Designing a minibinder for a clostridial CheW-like domain

The target was a CheW-like domain-containing protein from Clostridia.

Target sequence: MQFVIFKLGEEHFAVETDKILSINDMMTITRVPKAPDYIKGLINLRGSIKSLVDVNLLLNIESKRQQNNIIILKVDEEEIGISVDEVEEVIDIDEDKLQRLETHNTEAYIKGVIELEEKLLTVIDIEKLLNY

Starting binder sequence: GAEEEFKEKLKEILEKGSVTEEDLRELQEKFLKIIEEAEDNEEDEDVIDAFGYALFNLMEKLRNQ

Backbone model:
């Protein structure tokens, strides 16, 4: 299984690469003040406008870090951007390394965890998270 | 100008009660022109805020149609 690893505050998260269209540096954002708080605004990706979601706010994570990266996701038939503090790496993980969690005991958008030597990765079901 | 074109296209969409991908492409193009031509003043910022919100809502509407 292949994942993109990114940071929100001091926490590490993972999303499967089959949901990811691209990873970009932060770009100019047009605010949408009347939208929900987790909508950071609109971005222009090569002439196509995408909504940009602030994942720190959506997950209620306090971060003093600058958000440096945008991950463009394919959700159903739509493309949605998420802003993250930093994209760290792309890794291949054996399926048996993913410790799956039952949804009735955790947030529905958490698939499980992956334990690496120095950090714990929270695996996110991005479609469930972005069903807001 | 681009502002008037955006308003006219928005009015057309609202009158027919639905939005298509082509409708959104046209609105996005006009919105990008408005941003490109905008000056650093409150009136232009207010236009961008209002039209950005209208565009965001129509993008969400198409997502859910």
């Amino acid at each position: 299984m292949q994942f993109v690893i990114f940071k929100l505050g001091e926490e590490h998260f993972a999303v499967e690469t089959d949901k990811i269209l691209s990873i970009n540096d932060m770009m100019t954002i047009t605010r949408v003040p009347k939208a929900p708080d987790y909508i950071k605004g609109l971005i222009n990706l090569r002439g196509s406008i995408k909504s940009l979601v602030d994942v720190n706010l959506l997950l209620n994570i306090e971060s003093k870090r600058q958000q440096n990266n945008i991950i463009i996701l394919k959700v159903d038939e739509e493309e949605i951007g998420i802003s993250v503090d930093e994209v760290e790496e792309v890794i291949d993980i054996d399926e048996d390394k993913l410790q799956r969690l039952e949804t009735h005991n955790t947030e529905a958008y958490i698939k499980g965890v992956i334990e690496l030597e120095e950090k714990l990765l929270t695996v996110i079901d991005i479609e469930k998270l972005l069903n807001y | 100008g681009a502002e008037e074109e955006f308003k006219e296209k928005l009015k057309e969409i609202l009158e027919k009660g639905s939005v298509t991908e082509e409708d959104l492409r046209e609105l996005q193009e006009k919105f990008l022109k408005i941003i490109e031509e905008a000056e650093d003043n409150e009136e232009d910022e207010d236009v961008i805020d209002a039209f950005g919100y209208a565009l965001f809502n129509l993008m969400e509407k198409l997502r859910n149609q």

All structures and effects on binding were computed, not measured, and may be mistaken.

In round 1, p.Ile35Thr + p.Phe56Trp was predicted to weaken binding. On binder helix 3, Trp56 kept the phenylalanine's contacts with target Val32, Ala35, Pro36 and Ile39 and also reached Leu42. On helix 2, the smaller, polar Thr35 lost the isoleucine's packing against target Thr30, which may have outweighed that gain. The starting design remained the running best.

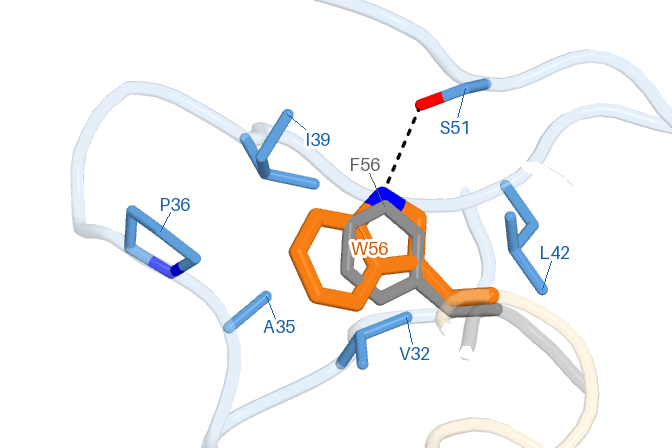
The p.Phe56Trp change (old side chain gray, new orange) among target Val32, Pro36, Ile39 and Leu42 (blue). The close-ups each come from a single predicted structure, whose polar contacts are dashed; a bond that most other predictions lack is treated as absent in the text.

Round 2 introduced p.Gly52Ala + p.Arg63Lys, which was predicted to strengthen binding and became the running best. Binder Gly52 had grazed target Val32 and Leu42; alanine, which generally stabilizes helices, brushed Thr30 and Arg31 too. Farther along helix 3, Lys63 kept the salt bridge to target Glu78 and exchanged a hydrogen bond to the Leu130 backbone for one to Tyr132. Binder Glu45 gained a salt bridge to target Arg31, although binder Glu60 now approached the like-charged Glu78. Either change could have supplied the benefit.

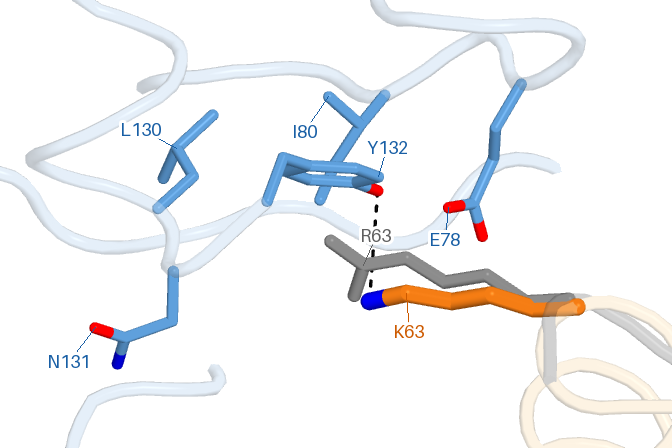
The p.Arg63Lys change beside target Glu78, Leu130 and Tyr132.

The round 3 pair, p.Glu45Asp + p.Phe56Asp, was predicted to weaken binding greatly, and no reliable complex emerged. Binder Phe56 had covered the nonpolar patch around target Val32 and Ile39, where burying a carboxylate would probably be costly. Shortening binder Glu45 may also have strained its salt bridge to target Arg31.

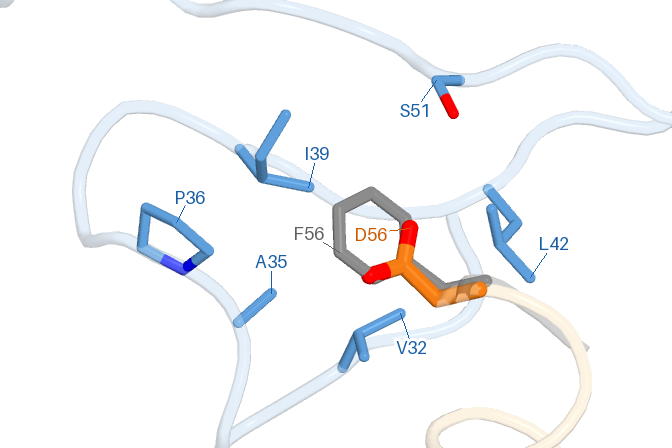
The p.Phe56Asp change, superimposed on the earlier design's pose, with target Val32, Pro36 and Ile39.

With p.Gln28Glu + p.Phe56Tyr in round 4, predicted binding stayed about the same, and the running best was retained. Binder Tyr56 met the same target residues as phenylalanine, suggesting that the patch accepted another aromatic ring. On helix 2, Glu28 still lay against target Ile49 but, lacking glutamine's amide donor, lost the hydrogen bond to its backbone. The salt bridge from binder Glu45 also disappeared. The contacts did not explain why these losses cost so little.

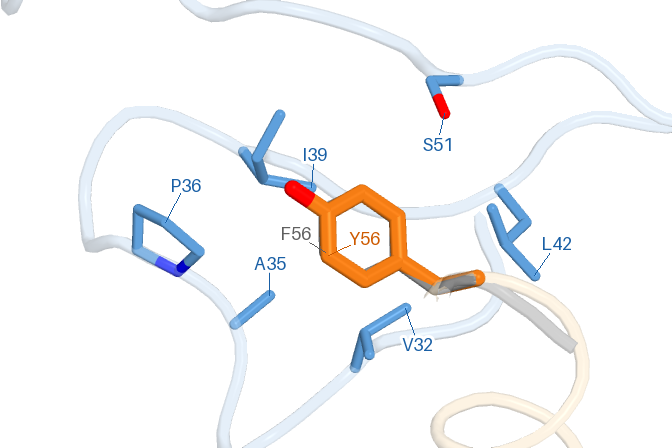
The p.Phe56Tyr change among target Val32, Ala35, Pro36 and Ile39.

Round 5 tested p.Ala52Gln + p.Met59Ala, which was predicted to weaken binding severely. The binder could not be placed with confidence. Its Ala52 had sat close to target Val32 and Leu42, perhaps leaving too little room for glutamine. Trimming binder Met59 also removed a flexible, nonpolar side chain that had rested on target Leu42, Ile49 and Lys50.

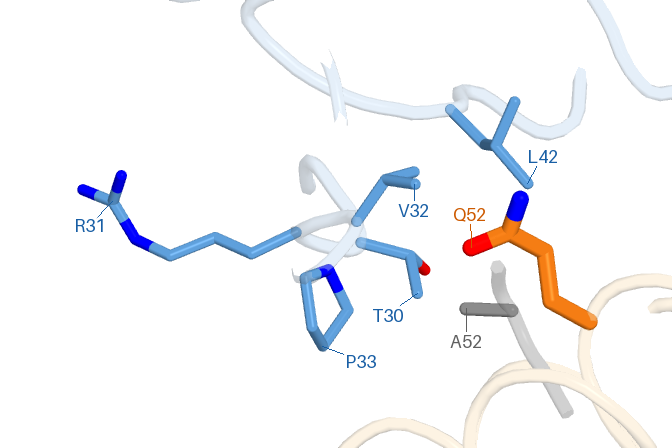
The p.Ala52Gln change near target Thr30, Arg31, Val32 and Leu42.

Weaker binding was predicted for p.Gln28Lys + p.Ile35Val in round 6. Binder Lys28 preserved both the packing and the backbone hydrogen bond at target Ile49. The shorter Val35 gave up what had become a light contact with target Thr30, and binder Tyr53 slipped off target Val32. Thinner packing was a plausible cause, though the new charge could have contributed.

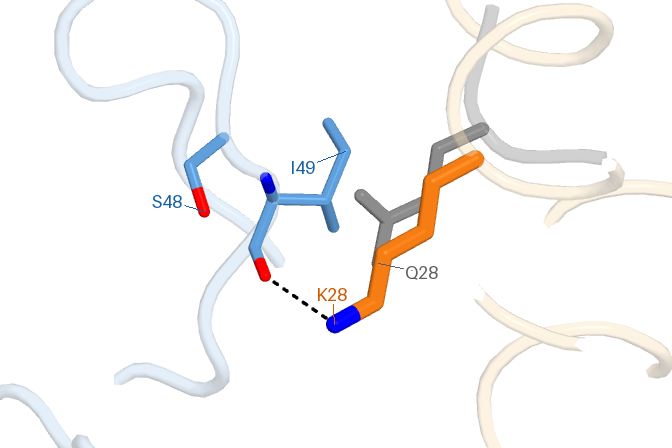
The p.Gln28Lys change beside target Ser48 and Ile49.

In round 7, p.Leu32Ile + p.Phe56Trp was predicted to strengthen binding, and both changes entered the running best. On binder helix 2, Ile32 met target Asn44, Gly47 and Ile49 just as leucine had. Binder Trp56 again extended the ring's reach to target Leu42. Broader nonpolar coverage offered a likely explanation and pointed to Thr35 as the liability in round 1, but the tryptophan was never tested alone.

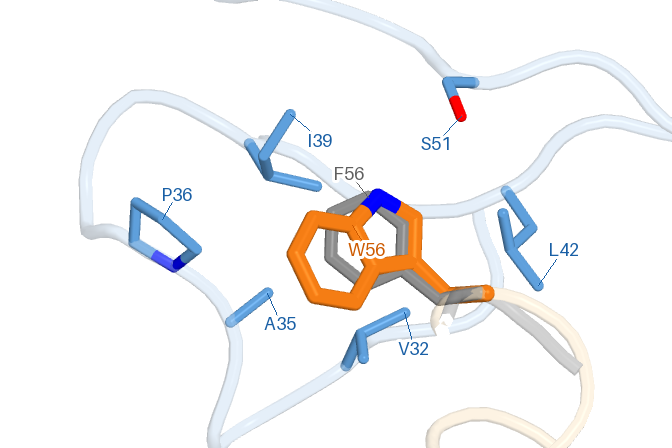
The p.Phe56Trp change with target Val32, Ala35, Pro36, Ile39 and Leu42.

Round 8 brought p.Ile32Tyr + p.Asp49Glu and a sharp weakening of predicted binding. Binder Glu49 kept the aspartate's salt bridge to target Arg31 and its contact with Pro33. Binder Tyr32, however, retained only target Asn44, losing Gly47 and Ile49. Binder Gln28 also lost its hydrogen bond, and Phe31 left target Leu42 and Ile49, as though the bulky ring had pried helix 2 away.

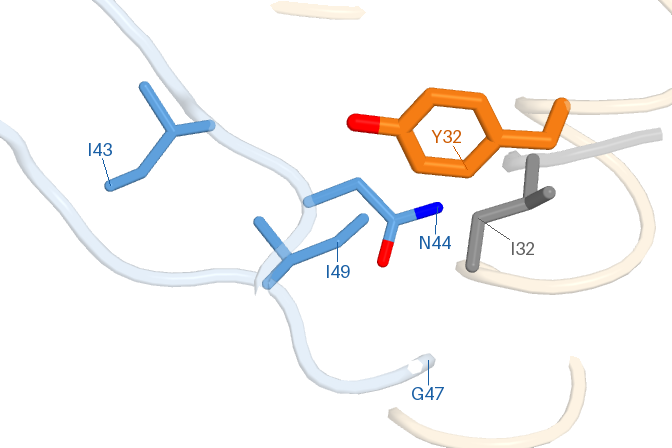
The p.Ile32Tyr change near target Asn44, Gly47 and Ile49.

For p.Phe31Gln + p.Tyr53Trp in round 9, binding was predicted to be far weaker, with no dependable placement of the binder. Its Phe31 had lain against target Leu42 and Ile49, aliphatic partners poorly suited to a polar amide. Binder Tyr53 had rested on target Val32 and Lys34, where a larger ring might not have fitted. The two effects could not be separated.

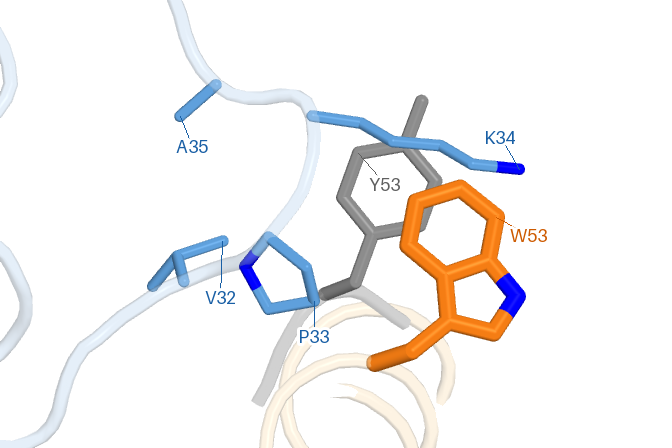
The p.Tyr53Trp change beside target Val32, Pro33 and Lys34.

Round 10 combined p.Ile48Asp + p.Glu60Asp, which was predicted to weaken binding greatly and left the bound arrangement uncertain. Binder Ile48 had packed against target Thr30, so aspartate put a charge in place of a nonpolar contact. Binder Asp60 retained the negative charge that had lain near target Glu78. Aspartate is also a poor helix former, and adding two may have destabilized helix 3.

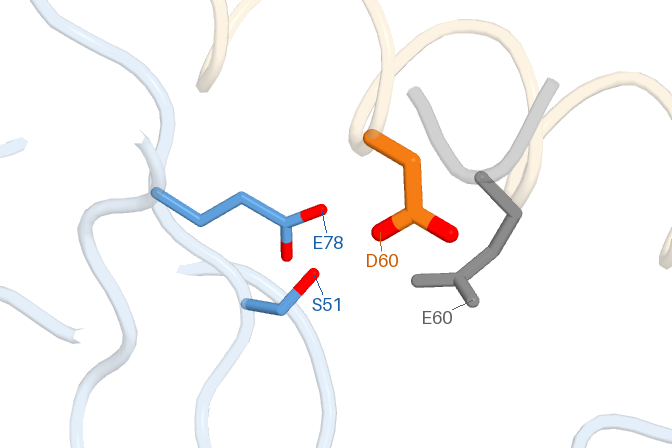
The p.Glu60Asp change with target Ser51 and Glu78.

In round 11, p.Glu45Arg + p.Asp49Asn was predicted to weaken binding. Both binder acids had formed salt bridges with target Arg31, and Glu45 had also hydrogen-bonded to its backbone. Arg45 made no lasting contact, while neutral Asn49 kept only the packing against target Pro33. Lost charge pairing was the simplest explanation.

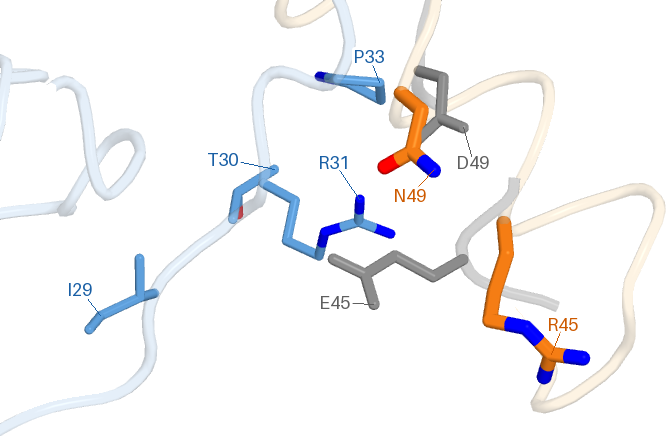
The p.Glu45Arg + p.Asp49Asn changes near target Thr30, Arg31 and Pro33.

The changes of round 12, p.Ile35Phe + p.Glu45Arg, were predicted to weaken binding substantially. This time binder Arg45 lay against target Arg31, replacing a salt bridge with neighboring positive charges. Binder Phe35 only skimmed target Thr28 and Thr30, adding little to isoleucine's light contact, and binder Phe31 lost target Leu42 and Ile49. Repulsion and disturbed helix 2 packing may both have contributed.

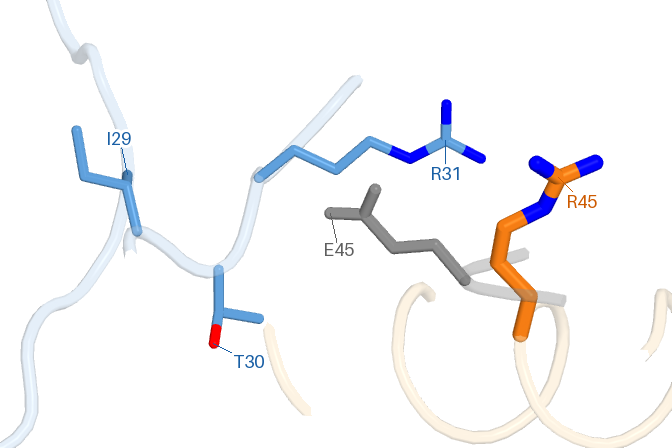
The p.Glu45Arg change beside target Ile29, Thr30 and Arg31.

Round 13 tried p.Ile35Val + p.Ile48Tyr, and much weaker binding was predicted. Both binder positions kept their contacts with target Thr30, faint at 35 and firmer at 48. Elsewhere, binder Phe31 lost target Ile49, and binder Glu45 lost its salt bridge. Accommodating the larger tyrosine may have shifted the binder at the expense of those interactions.

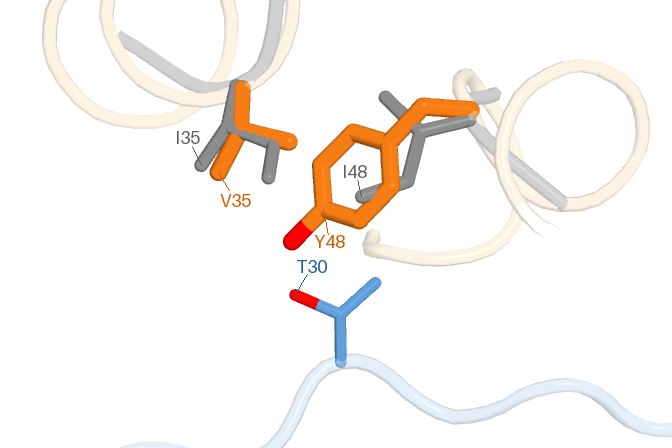
The p.Ile35Val + p.Ile48Tyr changes around target Thr30.

In round 14, p.Gln28Trp + p.Ala52Leu was predicted to weaken binding drastically, yielding no trustworthy complex. Tryptophan replaced the slender binder amide that had hydrogen-bonded to the backbone of target Ile49. Leucine, like glutamine before it, added bulk where binder Ala52 already brushed the target, so crowding was plausible at either site.

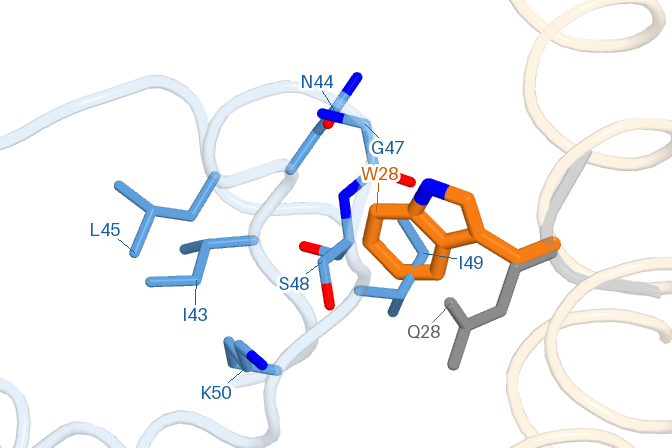
The p.Gln28Trp change, overlaid on the earlier design's pose, near target Gly47, Ser48 and Ile49.

A large loss of binding was predicted for p.Glu45Asp + p.Leu55Arg in round 15, and the binder's position was unresolved. Its Leu55, on helix 3, had packed against target Ile49, a hydrocarbon surface offering nothing to offset arginine's charge. The shorter Asp45 may also have struggled to reach target Arg31.

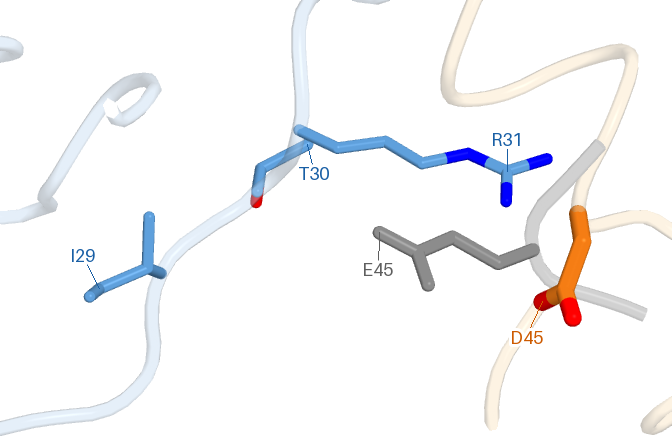
The p.Glu45Asp change, placed on the earlier design's pose, with target Ile29, Thr30 and Arg31.

Round 16 paired p.Glu45Asp + p.Trp56Met, which was predicted to weaken binding greatly, again without a reliable complex. Methionine was nonpolar but lacked the broad, rigid face that binder Trp56 had presented to the patch around target Val32 and Leu42. Every variant carrying Asp45 had fared badly, always alongside another change, so its share remained unclear.

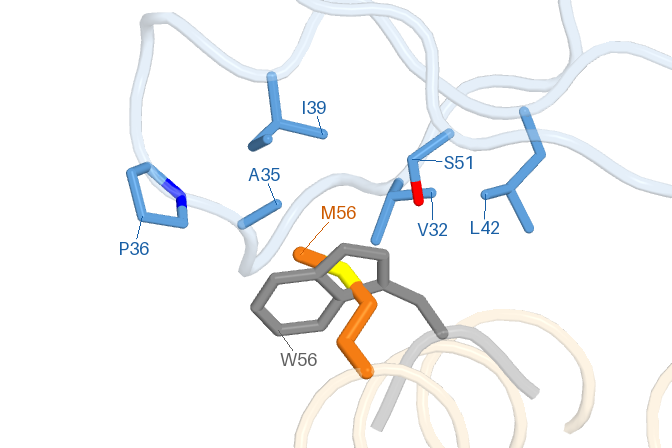
The p.Trp56Met change among target Val32, Pro36, Ile39 and Leu42.

The best design overall came from round 7 and carried p.Leu32Ile + p.Gly52Ala + p.Phe56Trp + p.Arg63Lys. It was predicted to bind far more strongly than the starting design, with a confidently modelled interface.

Final binder sequence: GAEEEFKEKLKEILEKGSVTEEDLRELQEKFIKIIEEAEDNEEDEDVIDAFAYALWNLMEKLKNQ

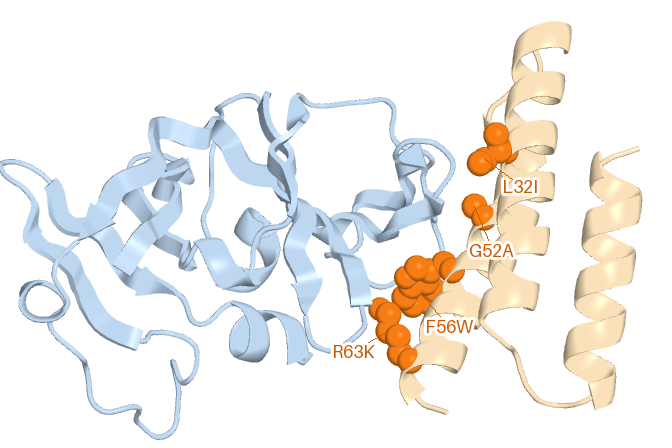
The whole final complex, with the target pale blue, the binder pale orange and the side chains that differed from the start as orange spheres.

The predictions favored a nonpolar core bordered by charge pairs, although paired changes left each position's role an inference. Binder position 56 suited an aromatic ring, tryptophan in the best design, over target Val32, Ala35, Pro36, Ile39 and Leu42, with binder Tyr53 alongside. Binder Phe31, Ile32, Leu55 and Met59 supplied hydrophobic packing around target Ile49, whose backbone hydrogen bond to binder Gln28 seemed less essential. Favored designs also had a small alanine at binder position 52 and isoleucines at 35 and 48 near target Thr30. At the edges, binder Glu45 and Asp49 paired with target Arg31, and binder Lys63 with target Glu78. The predictions disfavored variants with polar or charged replacements in the core, extra bulk at binder positions 32, 48 or 52, smaller residues at 35 or 59, or a shortened or positive side chain at 45.